Client: What is the starting design, and how does it sit on its target?

Consultant: It is a nanobody against the UPF0235 protein DRN01_01030 from Thermoplasmata. Structures and binding effects here all come from a model, with nothing measured.

Client: These are the sequences.

Target: MTNVDDSIGESMEGVTLKIHVSTNSKKNLFPAGYDEWRKSIEIHVTQPPQDNKANKEIIQIISNFFNTKTENVKIISGKSSREKRIMVLSMSKKEVIDKLRGAFDELQ

Nanobody, numbered sequentially along the chain: QVQLQESGGGLVQAGGSLRLSCVASGRPVSNFFTVWFRQAPGKERKFVAAIDDDDATYAESVKGRFTISRDNAKNTVHLQMNSLKPEDTAVYYCHSLDKETEEFYWGKGTQVTVSS

In silico complex, binder last:
């Protein structure tokens, strides 16, 4: 069982997620796994890391997963790093954890 | 104990500029992700801008008009607000997340009022 809770922070305005990005992947996938060592949720994106392309794709993937607008998903740290912190606005920690655990169950 | 103090708010005419400051104490500001939120009367708090090191992120409504920056020597994060509009009127809150402890801190806010 993943300890996904360790990758998620809660504020009054939403939640933060710690993610680890794999670029140039065959398919987009989120969540793509959980890295217990980094305490980060894995995401696979097809775009390369350059020119903000992966970042735009990450925002779209995560917003679709949580069924929210792209404006509610902000990269607040690590824009040029594979280790990123994402803020997802207008969602509770419970909602986020429930959706992620459901998706992780389907990966097994 | 970490504390955040906002300053720089005030009354300004549309088209004008203000510079907000968020001074941190207790820990170096470089230990934080720092976010500005704003809250208009009767509305929920909305994201304005965020900074970590050299990474800056903006809400679409302020992009090109606002600039967030960090001064580690003064332990301060700034929000330069240009081309202000009446819809920018709000209480502006500084919000910080400690990168290591994951603890959150809020300032008490500073009022910005933009008259037409």
């Amino acid at each position: 069982m993943t300890n996904v809770d360790d990758s998620i922070g809660e504020s009054m305005e939403g939640v933060t997620l710690k993610i680890h990005v794999s670029t140039n992947s065959k398919k987009n996938l989120f969540p793509a796994g959980y890295d217990e060592w980094r305490k980060s949720i894995e995401i696979h994106v097809t775009q390369p890391p350059q020119d903000n392309k992966a970042n735009k794709e990450i925002i779209q993937i995560i917003s679709n997963f949580f069924n929210t607008k792209t404006e509610n998903v902000k990269i607040i740290s690590g824009k040029s790093s594979r280790e990123k912190r994402i803020m997802v606005l207008s969602m509770s920690k419970k909602e986020v954890i429930d959706k992620l655990r459901g998706a992780f169950d389907e990966l097994q | 104990q970490v504390q955040l103090q906002e300053s720089g708010g005030g009354l300004v005419q549309a088209g004008g500029s203000l510079r907000l400051s968020c001074v941190a104490s207790g820990r170096p500001v470089s230990n934080f992700f720092t976010v500005w939120f704003r809250q208009a009367p009767g509305k929920e708090r909305k994201f304005v801008a965020a900074i970590d090191d050299d990474d800056a992120t903006y809400a679409e409504s302020v992009k090109g008009r606002f600039t967030i920056s960090r001064d580690n020597a003064k332990n301060t994060v700034h929000l330069q607000m240009n081309s202000l509009k009446p819809e920018d009127t709000a209480v502006y809150y500084c919000h910080s997340l400690d990168k290591e402890t994951e603890e959150f801190y809020w300032g008490k806010g500073t009022q910005v009022t933009v008259s037409s």

Consultant: The binder's CDR2 lies along target residues K74 to K79, hydrogen bonding through D52, D55, A56 and T57. F33 in CDR1 rests on target S77 and R85. In CDR3, E102 forms a salt bridge with target R85, and F104 covers target E10 and S11. The framework joins in, with F47 against target K74, and F37, R45 and W106 around target E13.

Client: The first step is A59I, in CDR2, where alanine only grazes target K74.

Consultant: Predicted binding is essentially unchanged. Isoleucine also just grazes that lysine, so the extra bulk apparently finds nothing to grip. A59 stays.

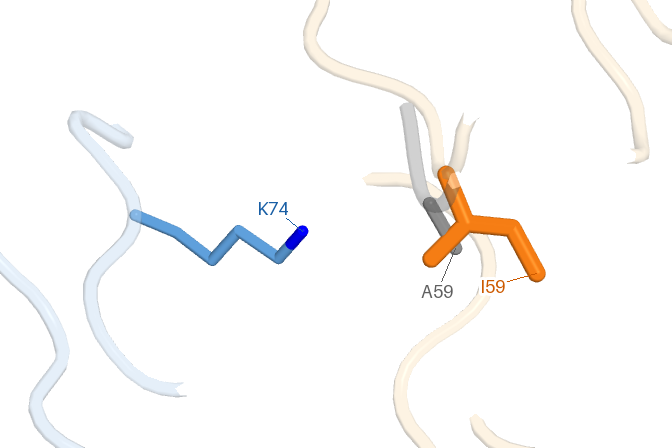
A59I near target K74, with the old side chain gray, the new one orange and target residues blue. Here and below, any dashes link polar atoms that lie close in one sampled model; the text follows the consensus of the predictions, so the two can differ.

Client: What about F104M? That CDR3 ring lies against target E10 and S11.

Consultant: It makes no real predicted difference. Methionine contacts target S11 and M12 instead, suggesting that a flexible hydrophobic chain can stand in for the ring. F104 is kept.

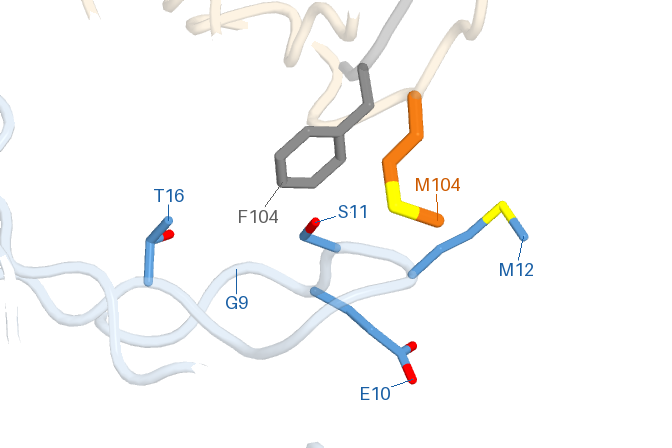
F104M with target G9, E10, S11, M12 and T16.

Client: And K99F, in CDR3, where lysine brushes target R85?

Consultant: That is a large predicted loss. The model finds no convincing bound arrangement, so the contacts cannot say why. Lysine may matter more than its light touch suggests.

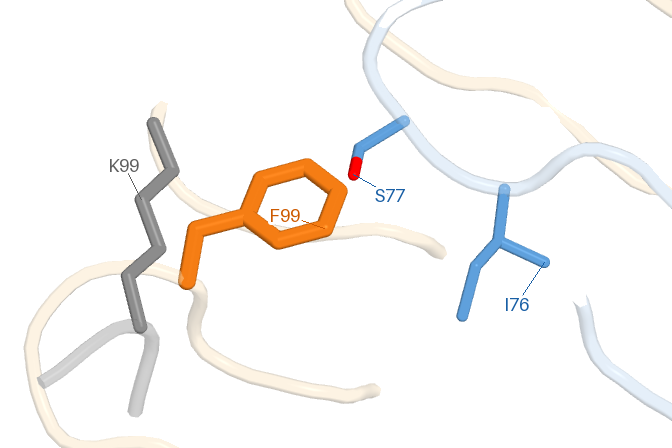
K99F with target I76 and S77.

Client: A56V changes a CDR2 alanine whose backbone hydrogen bonds to target K79.

Consultant: It is predicted to bind far worse, with no reliable placement on the target. Valine branches close to the backbone and may disturb the loop shape behind that bond.

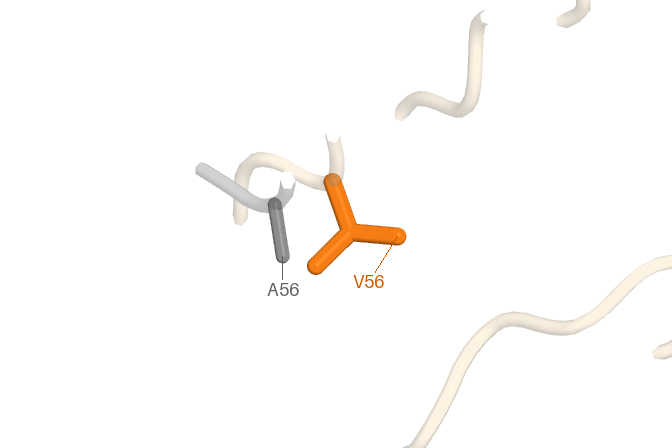
Close-up of A56V, with no target residue near enough to draw.

Client: How does A56P fare, replacing the same backbone-bonded alanine?

Consultant: Proline is predicted to impair binding severely, and the pose is again uncertain. Both replacements restrict the backbone more than alanine does, so this loop probably needs a small, undemanding residue.

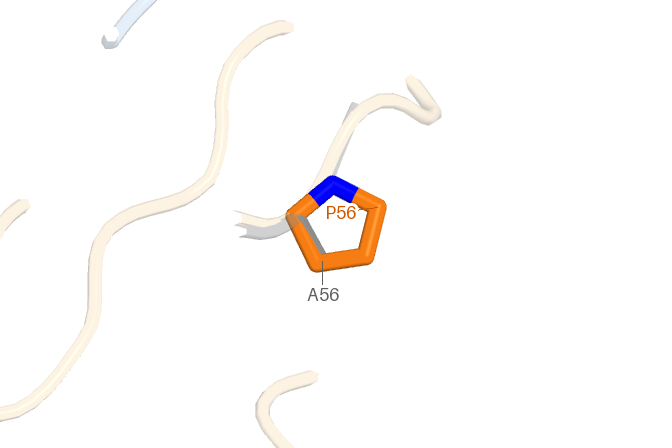
A56P laid onto the earlier design's pose, with no target residue near enough to draw.

Client: K99Y puts tyrosine in place of the lysine that skims target R85.

Consultant: The result is a much poorer predicted binder, without a trustworthy pose. A hydroxyl does not rescue the ring, so perhaps this site needs lysine's flexibility or charge.

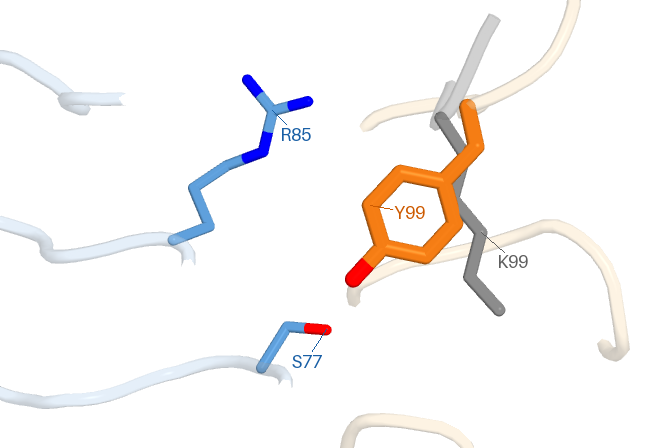
K99Y laid onto the earlier design's pose, with target S77 and R85.

Client: What happens with L97R? This CDR3 leucine just reaches target T16.

Consultant: Predicted binding falls sharply, and no dependable complex emerges. A long, charged chain may fit poorly where a compact hydrophobic one sat. The starting design remains the running best.

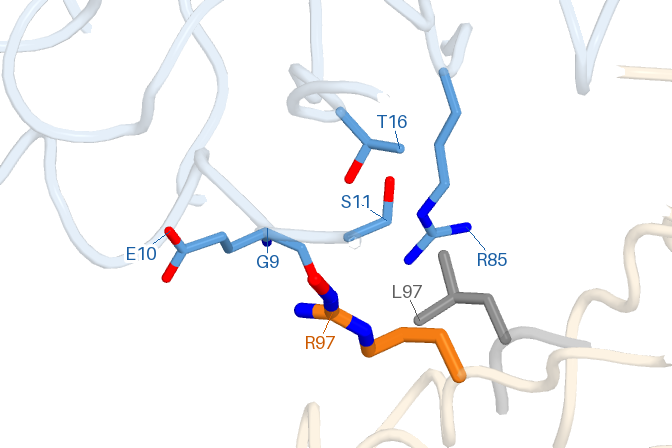
L97R with target G9, E10, S11, T16 and R85.

Client: Next is F33I, at the CDR1 ring resting on target S77 and R85.

Consultant: This is a large predicted gain and becomes the running best. Isoleucine keeps both contacts and adds target I76. The smaller, branched chain probably nests against that hydrophobic strand residue better than a flat ring can.

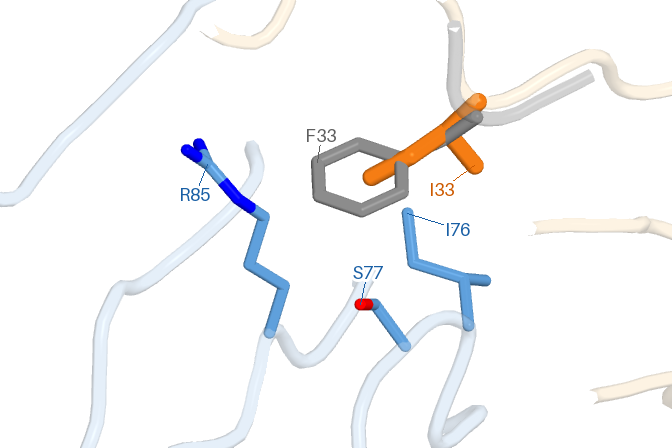
F33I with target I76, S77 and R85.

Client: On that design, L97 leans on target R85. What does L97S do?

Consultant: It is predicted to bind much worse. Serine makes no lasting target contact, and binder F37 loses target L89. A short polar chain likely leaves unfilled the space leucine occupied.

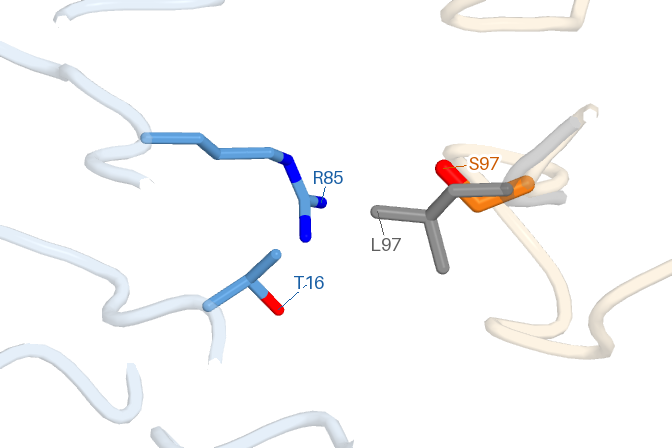
L97S with target T16 and R85.

Client: H95K changes a histidine at the base of CDR3 that has no consistent target contact.

Consultant: It is predicted to improve binding and joins I33 in the running best. Lysine lies against target S11 and E13 and forms a salt bridge with E13, so its reach and positive charge probably explain the gain. Meanwhile, binder F47 takes over target L89 from F37, and binder T57 picks up target K74.

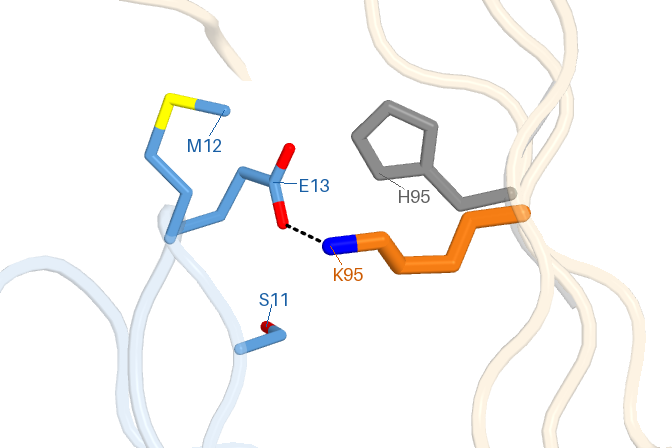
H95K with target S11, M12 and E13.

Client: And L97E, where leucine still leans on target R85?

Consultant: A heavy predicted loss follows. Glutamate does form a salt bridge with R85, but binder K95 loses its bridge to target E13, and F104 slips off target S11. The new charge pair seemingly cannot replace leucine's packing.

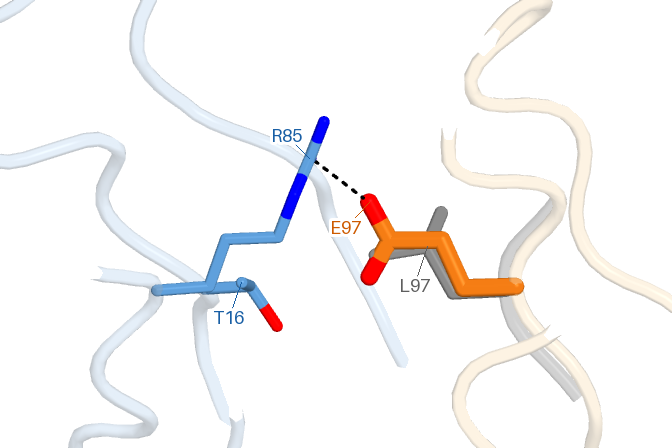
L97E with target T16 and R85.

Client: In the running best, K99 has a backbone hydrogen bond to target R85. How about K99D?

Consultant: That is a far poorer predicted binder. Aspartate forms a salt bridge with R85, and binder F37 regains target L89, but F47, T57 and K95 lose contact with target L89, K74 and S11, respectively. With both rings also faring badly, lysine may be holding CDR3 in a shape that suits the wider interface.

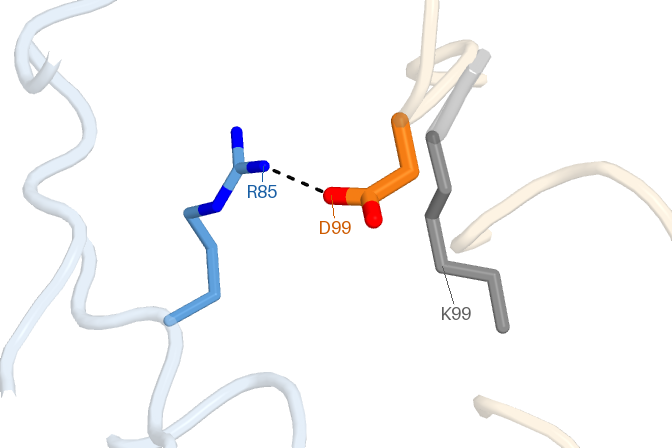
K99D with target R85.

Client: T57Q alters a CDR2 threonine that touches target K74 and hydrogen bonds to target K79 and the backbone of I75.

Consultant: It is predicted to impair binding. Glutamine only skims I75 and K79, and binder F47 loses target L89. Threonine's short reach probably places its hydroxyl just where the target strand needs it.

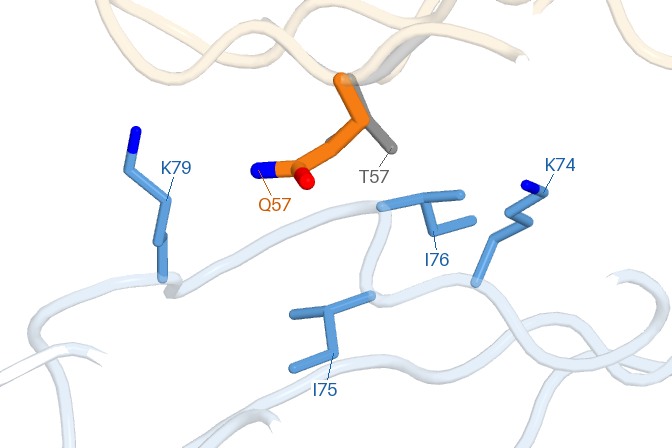
T57Q with target K74, I75, I76 and K79.

Client: What of E103K, in CDR3, where glutamate has no regular contact with the target?

Consultant: This variant is predicted to bind better and becomes the running best. Lysine has no regular contact either, so the cause is unclear, though the charge reversal may resettle the loop. Binder L97 and F104 gain target T16, and E102 gains target K18. In exchange, binder T57, K95 and L97 give up target K74, S11 and R85, respectively.

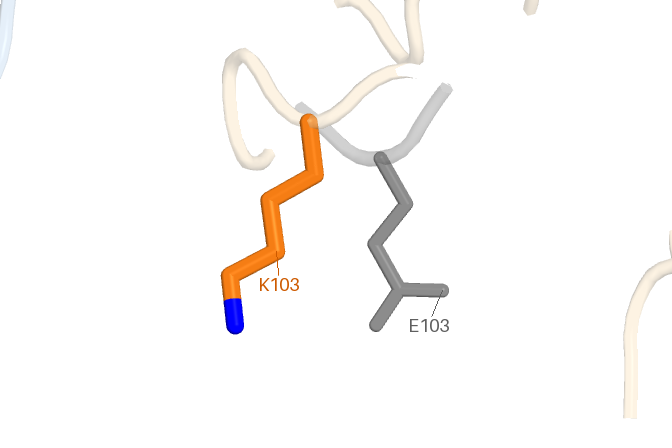
Close-up of E103K, with no target residue near enough to draw.

Client: F32L changes a CDR1 ring that makes no stable contact with the target.

Consultant: Predicted binding stays about level. Leucine makes none either, although binder F104 picks up target G9. The position seems peripheral, and F32 stays.

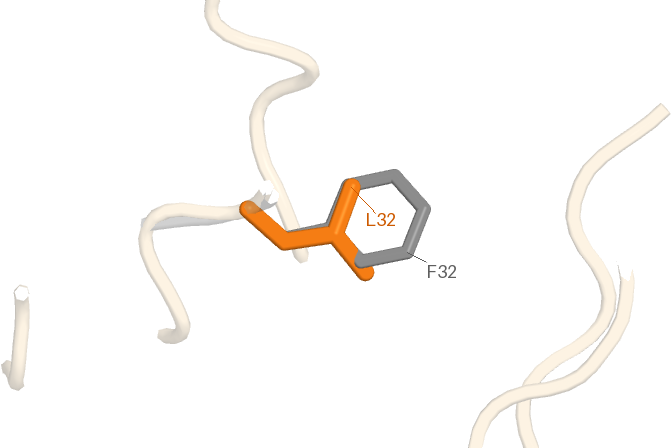
Close-up of F32L, with no target residue near enough to draw.

Client: And L97T, with leucine now resting on target T16?

Consultant: It is predicted to impair binding greatly. Threonine has no persistent target contact, binder I33 leaves target I76, and K95 loses target E13 altogether. Binder T57 and Y58 gain contacts with target K74, and E102 bridges to target K18, evidently without compensating. All four replacements are more polar than leucine, which suggests its hydrophobic bulk supports the surrounding contacts.

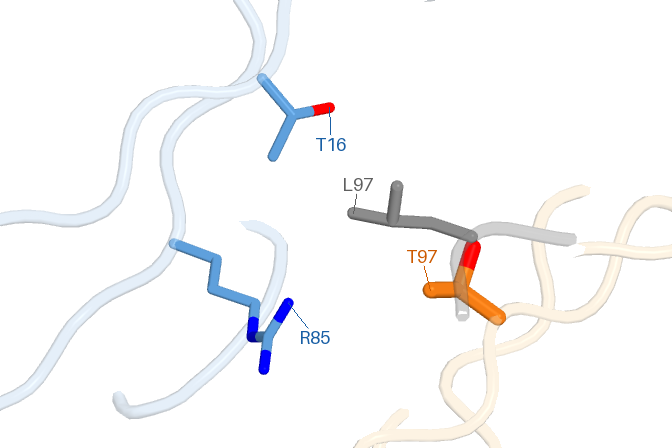
L97T with target T16 and R85.

Client: Which design comes out best overall?

Consultant: F33I+H95K+E103K, a far better predicted binder than the start, with a confidently modelled interface.

Its sequence is: QVQLQESGGGLVQAGGSLRLSCVASGRPVSNFITVWFRQAPGKERKFVAAIDDDDATYAESVKGRFTISRDNAKNTVHLQMNSLKPEDTAVYYCKSLDKETEKFYWGKGTQVTVSS

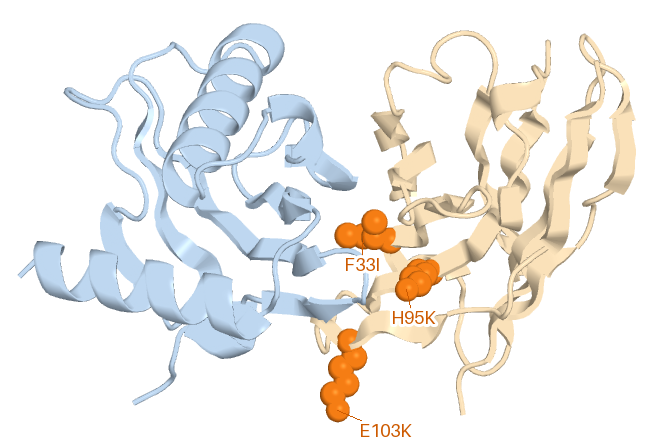
The whole final complex, with the target pale blue, the binder pale orange and the side chains that differ from the start as orange spheres.

Client: So what does this target want from a binder?

Consultant: The predictions favor a branched hydrophobic residue at binder position 33, against target I76, S77 and R85, and lysine at 95 to pair with target E13. They favor leucine at 97, lysine at 99, and a CDR2 that keeps small A56 and hydrogen-bonding T57 along the target's I75 to K79 stretch. Lysine at 103 seems to help indirectly. Position 104 accepts phenylalanine or methionine, while the substitutions at 32 and 59 matter little.

Other modelled contacts come from positions never varied: binder F37 and F47 cover hydrophobic target residues including L89, D52 and D55 hydrogen bond along target S77 to K79, and R45 and E102 pair with target E13 and R85, respectively.

The predictions argue against polar or charged replacements at 97, aromatic rings or aspartate at 99, valine or proline at 56, and glutamine at 57. Above all, an acid added at 97 or 99 can form a salt bridge with target R85 and still cost far more predicted binding than it brings.